The target was a thioredoxin-like fold domain-containing protein from unclassified Candidatus Bathyarchaeota, possibly a single domain of it.

Target sequence: MELKVFTLPTCSVCPVAKTIALEVAEEFGIDYREVNMAMKDGLDEGVAFDILSTPSIAIDDEVIAKGRLVSKERLVEEVKKRVERWRERASKEEALVP

Starting binder, a 90-residue miniprotein: NPHSKYSKKEMEELLERVVKILLREENFKDPNVQASAYNILGVLLENAEDPQDFLKALKKLIKKVKKNPDYEDQYKFLKKFYKDAKKALQ

Folding the sequences together gives this model.
Amino acid sequence: MELKVFTLPTCSVCPVAKTIALEVAEEFGIDYREVNMAMKDGLDEGVAFDILSTPSIAIDDEVIAKGRLVSKERLVEEVKKRVERWRERASKEEALVP
Amino acid sequence: NPHSKYSKKEMEELLERVVKILLREENFKDPNVQASAYNILGVLLENAEDPQDFLKALKKLIKKVKKNPDYEDQYKFLKKFYKDAKKALQ
């Protein structure tokens, strides 16, 4: 599970978004990655997600927010939902194995 | 770093995708999208191997956008960027 923050150097609120996302990633023990859209690979990835605004937040391949700051509380909720979904799937797989 | 420049083909593909995203009203109506896209177009221009190839490609796309009156606001936005980019390259 990877928490991505899409950024541009001209984005004044992006440092706050990165700090929040890094703190949340650390709390849940998940990967964190900054996708700097001023870099060739970062721009290619952002456009692949139809992102033309920053900050934007994605968890794996799911965009959570485009072009707005997400509070730490809200981001924790979104990550927690996906961790719980993963645990539920893992529990069902264990119950099916004799 | 000269290895970070976009080739002509890479630049043309990214530029076309950026413009296509902007043509969708749900994207363009958001002022944050307009501001960020202006910066993204600038990044693409700054990192193109030949900025004149960027201007040629953008001009072709603007001509296509002009043909559809539903895109009048996107046309004005792209034309403003094109004028600013030409001025910056003088």

The site comprised a target helix bearing K40, L43, D44, V47 and A48, loops at L8 to T10, M37 to A38 and D50 to T54, and the nearby K66 and G67. The binder faced it mainly with its first two helices. All structures and outcomes here were computed predictions, not experimental measurements.

## Variant 1: position 36

Mutating S to N at position 36, in the binder's second helix, was predicted to be damaging, so the starting design stayed. Serine had rested against target S53 and hydrogen-bonded to the T54 backbone. Asparagine instead touched target L8 and bonded to T54 and the L52 backbone, while binder N32 lost its bond to target G67.

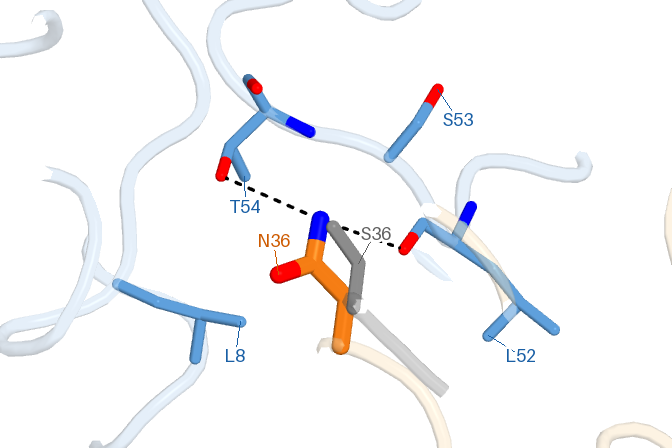
S to N at position 36, with the old side chain gray, the new one orange and target L8, L52, S53 and T54 blue. Dashes in these pictures mark polar contacts in a single prediction; the text counts only contacts that most of the models share.

## Variant 2: position 39

N to E at position 39, in the same helix, came out ahead in the prediction and became the best design so far. Glutamate kept the packing and hydrogen bond with target T10 and also reached L8, perhaps thanks to its extra length. Binder N32 gained a bond to the target T54 backbone, although binder R24 lost its salt bridge to target D50.

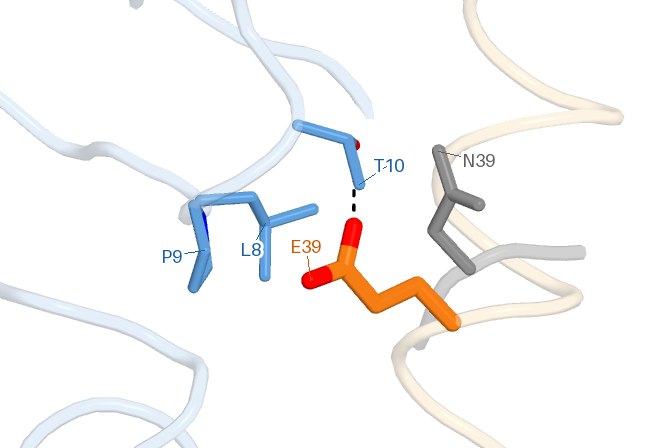
N to E at position 39, beside target L8, P9 and T10.

## Variant 3: position 17

In the first helix, R to V at position 17 was predicted to be severely damaging and was dropped. Arginine had lain against target V47, whereas with valine the binder could not be placed reliably. A short, branched side chain may lack the necessary reach.

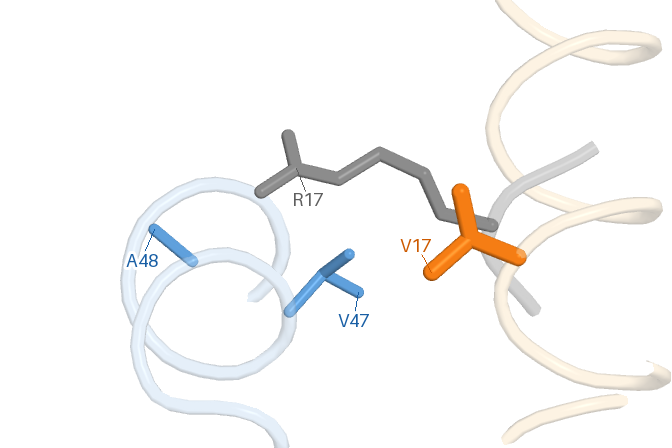
R to V at position 17, near target V47 and A48.

## Variant 4: position 40

I to V at position 40, in the second helix, came out far behind and was discarded. Both residues touched target L8, L43 and L52, so the contacts alone did not explain the drop. Valine, one carbon smaller, may have filled this hydrophobic patch less completely.

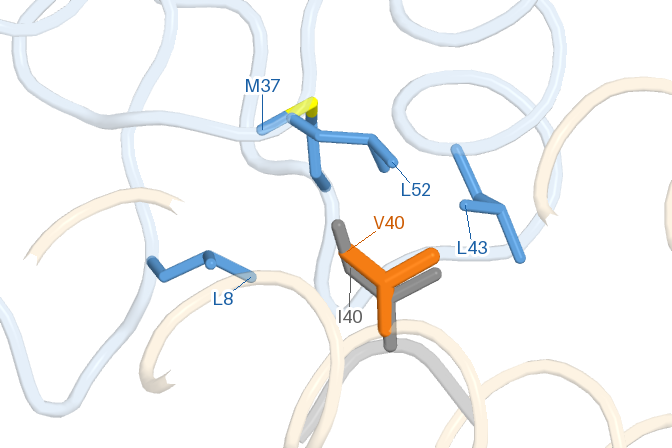
I to V at position 40, among target L8, M37, L43 and L52.

## Variant 5: position 44

L to I at position 44 was predicted to be tolerated, but brought no gain and was not kept. This second-helix residue went from packing against target L43 to grazing it. New contacts, from binder R17 to the target A48 backbone and binder I40 to target M37, may have compensated.

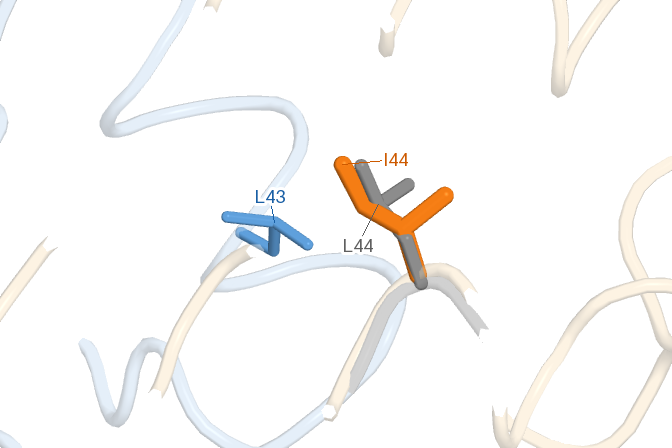
L to I at position 44, beside target L43.

## Variant 6: position 5

K to I at position 5, in the binder's opening loop, came out level, and lysine stayed. Either side chain only brushed target K40.

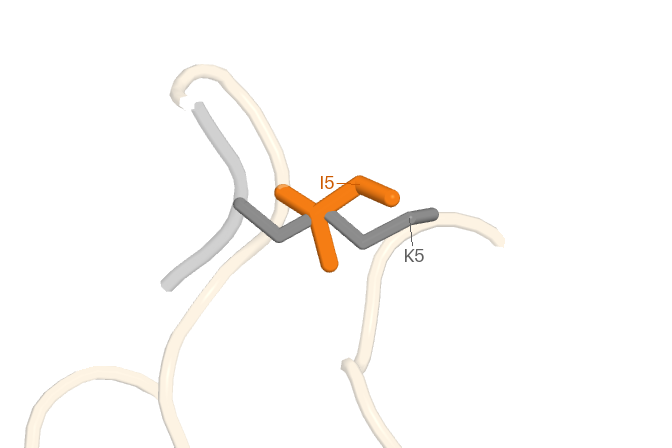
K to I at position 5, with no target residue close enough to draw.

## Variant 7: position 37

Changing A to Y at position 37, in the second helix, was predicted to be neutral and was not adopted. Tyrosine leaned on target L52, which alanine had scarcely reached. However, binder L22 lost that same contact and binder N32 lost its bonds to the target backbone, possibly cancelling any benefit.

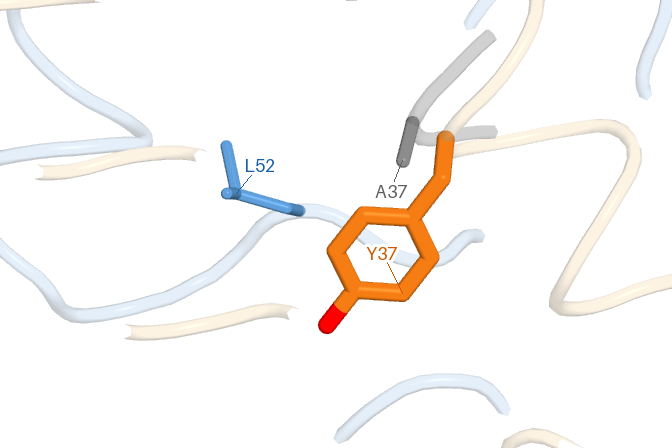
A to Y at position 37, next to target L52.

## Variant 8: positions 21 and 44

Together, I to R at position 21 and L to I at position 44 came out far ahead in the prediction, and both were carried forward. In the first helix, arginine retained isoleucine's contacts with target D50 and L52 and added a hydrogen bond to the D50 backbone, despite approaching the positively charged K66. Binder I44 only skimmed target L43. Binder Y6 gained a hydrogen bond to target D44, and binder R24 recovered its salt bridge.

Because the position 44 mutation alone had been neutral, arginine was the likelier cause, although a joint effect remained possible.

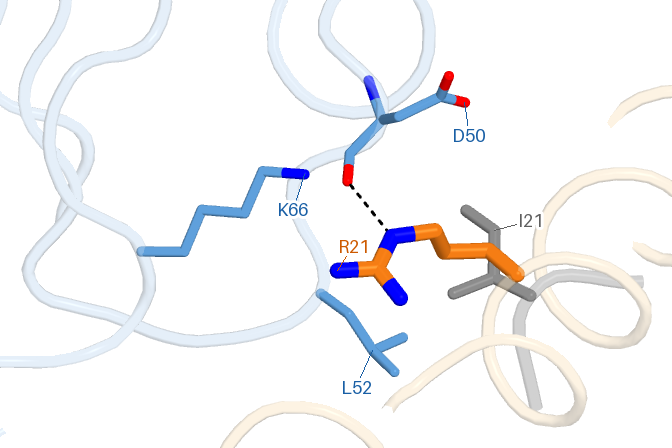
I to R at position 21, with target D50, L52 and K66.

## Variant 9: position 36

S to M at position 36 fell far behind the best design so far and was rejected. Serine had contacted target S53 and T54, but methionine yielded no dependable model of the complex. It lacks the hydroxyl and was probably too long for this spot.

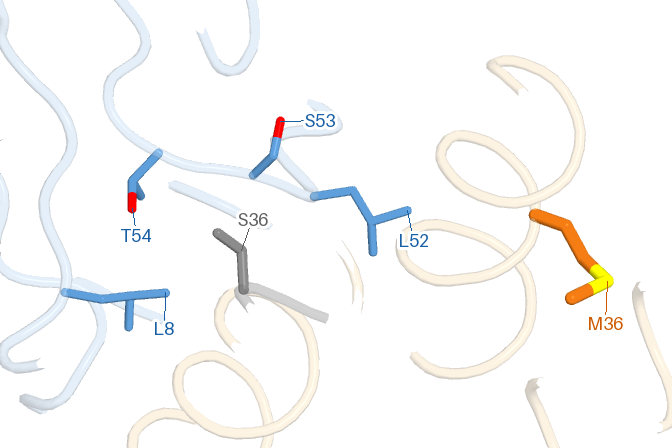
S to M at position 36, laid onto the earlier design's pose, near target L8, L52, S53 and T54.

## Variant 10: position 5

K to H at position 5 made no appreciable difference to the prediction and was set aside. Histidine, like lysine, hardly reached target K40.

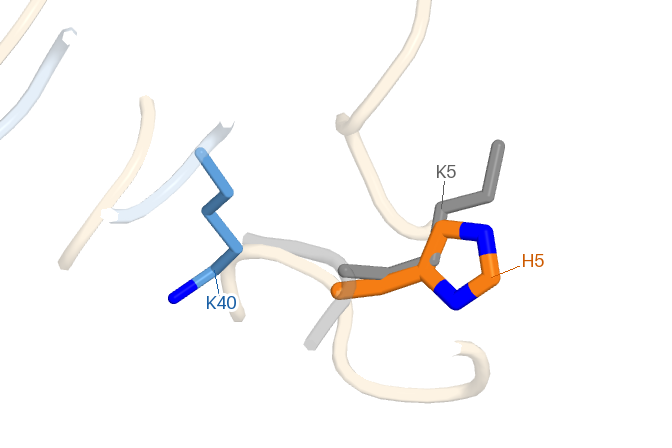
K to H at position 5, near target K40.

## Variant 11: position 22

L to M at position 22, in the first helix, was predicted to be advantageous and became the best design so far. Both residues sat against target L52, but now binder V33 did too, and binder I44 settled against target L43. Flexible methionine may have let the surrounding hydrophobic residues fit more closely.

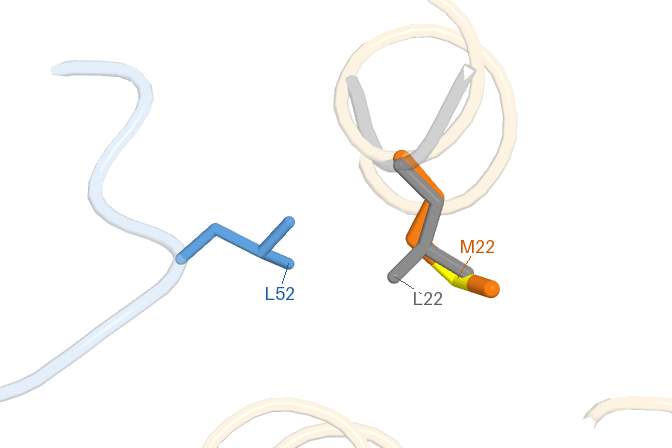
L to M at position 22, beside target L52.

## Variant 12: position 36

S to E at position 36 was predicted to be strongly damaging, so serine remained. Glutamate touched target L8 and hydrogen-bonded to T54, but gave up serine's S53 contact and T54 backbone bond. Binder R17 also lost hold of target A48. As with asparagine and methionine, extra size was a plausible cause.

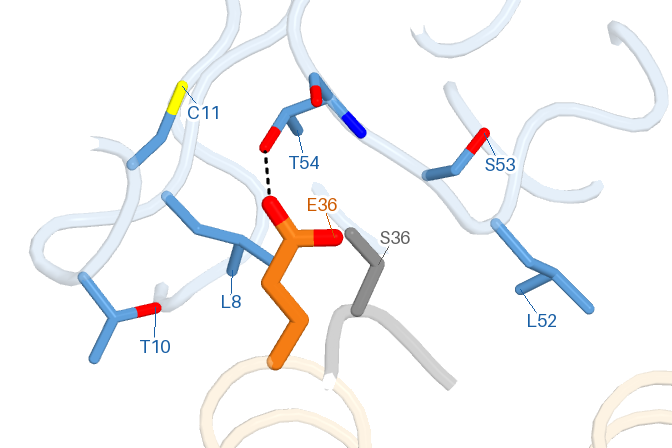
S to E at position 36, among target L8, T10, L52, S53 and T54.

## Variant 13: position 21

R to M at position 21 came out about even, and arginine was retained. Methionine lost the hydrogen bond to the target D50 backbone but packed against D50, I51 and L52. This suggested that a long, flexible side chain mattered more than that bond or the charge.

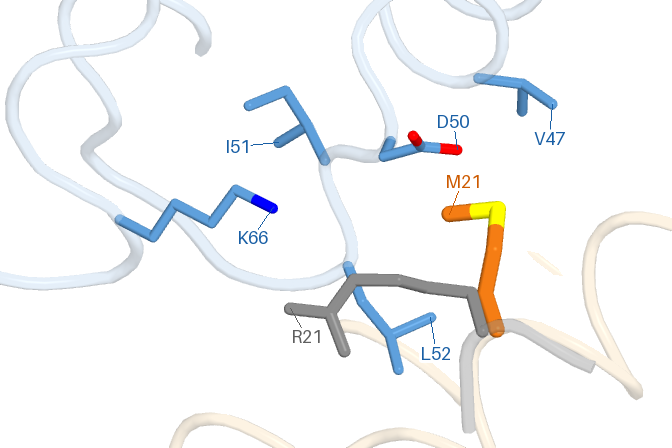
R to M at position 21, with target D50, I51, L52 and K66.

## Variant 14: position 4

In the opening loop, S to E at position 4 was predicted to be tolerated, without displacing the best design so far. Neither residue made more than glancing contact with target K40, despite glutamate's complementary charge.

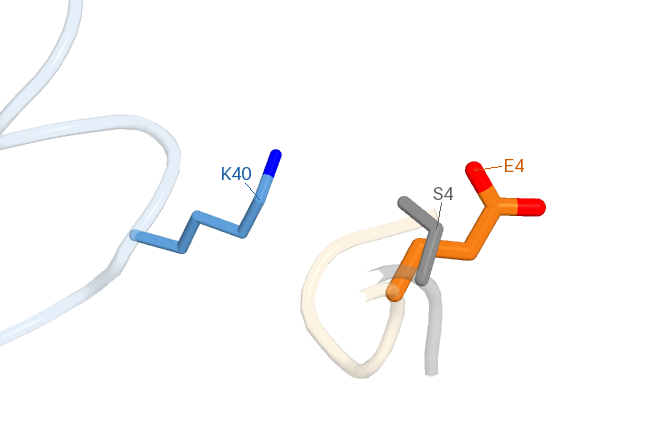
S to E at position 4, near target K40.

## Variant 15: position 14

L to V at position 14, in the first helix, left the prediction essentially unchanged and was not kept. Leucine had pressed on target V47, while valine only grazed D44 and V47. That packing appeared dispensable.

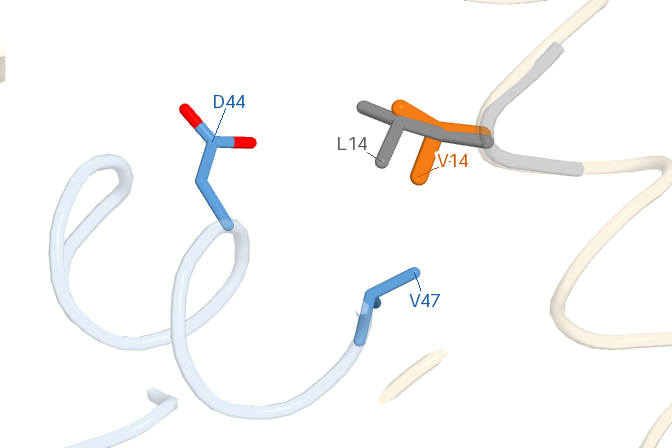
L to V at position 14, beside target D44 and V47.

## Variant 16: position 40

With I to Y at position 40, the design came out far behind, and isoleucine stayed. Tyrosine kept target M37, L43 and L52 and bonded to the I51 backbone, but lost L8. Binder R17 and V18 also lost contacts with the target helix, suggesting that the bulky ring disturbed the wider fit.

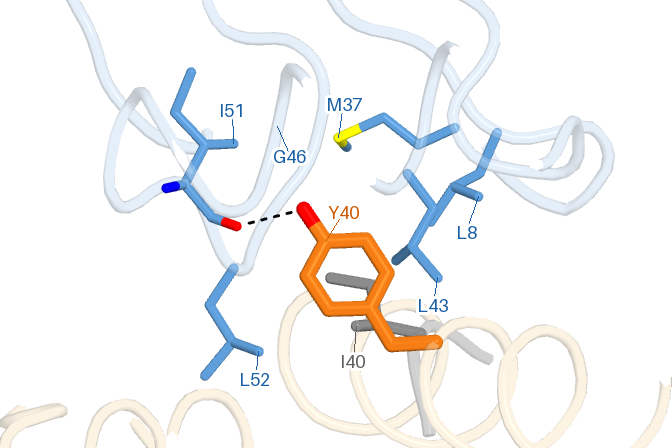
I to Y at position 40, among target L8, M37, L43, I51 and L52.

## Variant 17: positions 39 and 40

Combining E to L at position 39 with I to Q at position 40 was predicted to be highly damaging, and neither was kept. Leucine still touched target L8 and T10 but lost the hydrogen bond to T10. Glutamine bonded to the target I51 backbone but lost L8 and M37, and brought a polar group into hydrophobic surroundings. Either mutation, or both, could have been responsible.

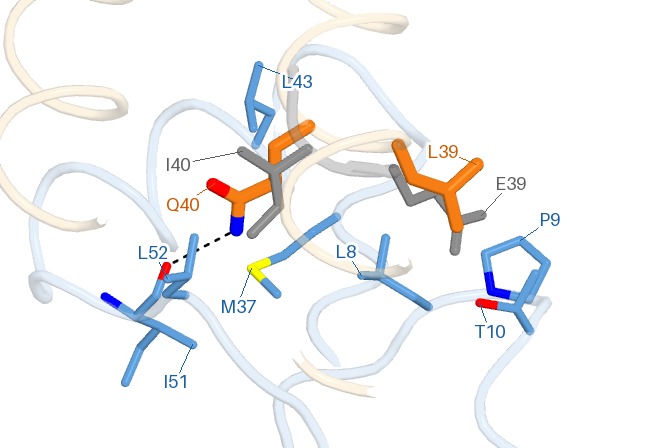
E to L at position 39 and I to Q at position 40, with target L8, T10, M37, L43, I51 and L52.

## Variant 18: position 33

V to A at position 33, in the second helix, finished far behind in the prediction and was dropped. Valine had nestled against target L52, and with alanine no convincing arrangement emerged. A lone methyl group probably covered too little of that leucine.

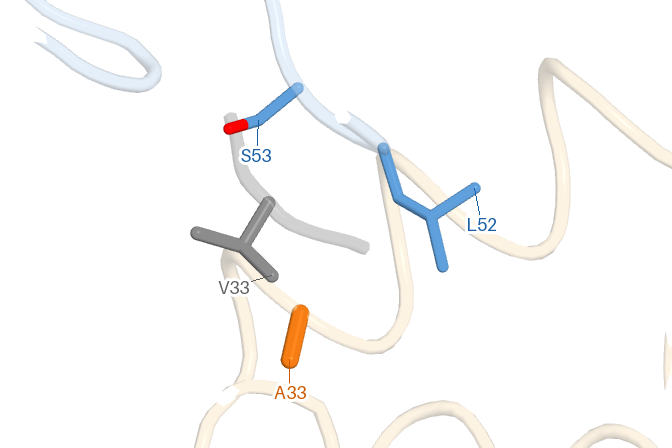
V to A at position 33, near target L52 and S53.

## Variant 19: position 5

K to R at position 5 was predicted to be tolerated, again leaving lysine in place. Arginine likewise only skirted target K40, consistent with a position at the fringe of the interface.

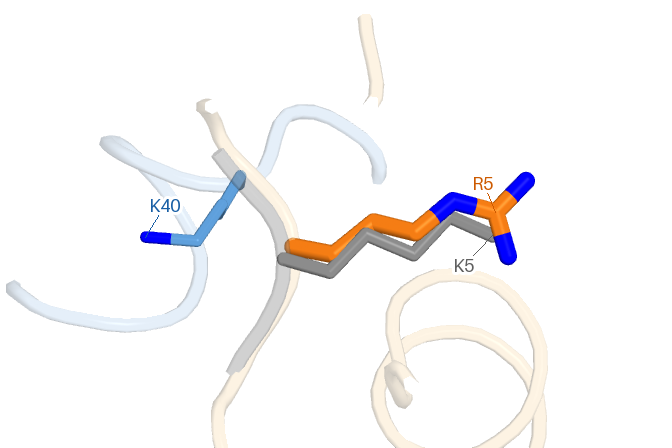
K to R at position 5, near target K40.

## The resulting design

The overall best was variant 11, which came out far ahead of the start in the prediction. It carried I to R at position 21, L to M at position 22, N to E at position 39 and L to I at position 44.

Final sequence: NPHSKYSKKEMEELLERVVKRMLREENFKDPNVQASAYEILGVILENAEDPQDFLKALKKLIKKVKKNPDYEDQYKFLKKFYKDAKKALQ

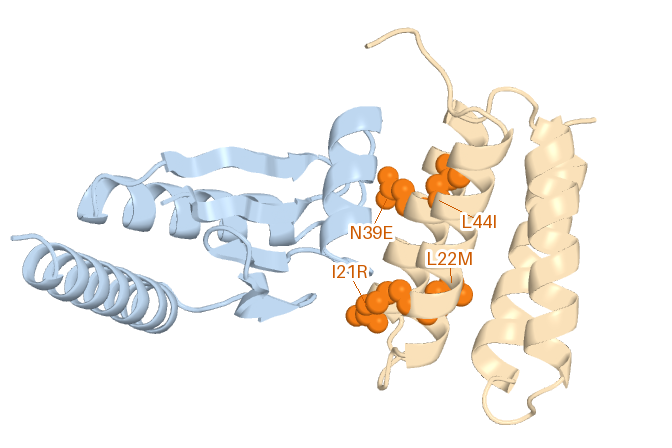
The final complex, with the target pale blue, the binder pale orange and side chains that differ from the start as orange spheres.

## What this target wants

The predictions favored close hydrophobic cover of target L52 and the adjoining L8, M37 and L43. On the binder, that meant methionine over leucine at 22, valine over alanine at 33, and isoleucine at 40, where both smaller valine and larger tyrosine fared much worse.

Around this core, they favored a small serine at 36 against the target T54 backbone, glutamate at 39 beside target L8 and T10, and arginine at 17, which in the final design bonded to the backbone of target V47 and A48 and formed a salt bridge with D50. Position 21 suited a long side chain, arginine or methionine, lying across target D50 and L52.

Binder positions 4, 5, 14, 37 and 44 tolerated the mutations tried. The changes to avoid, according to the predictions, were enlarging residue 36, shortening residue 17 or 33, and replacing the isoleucine at 40.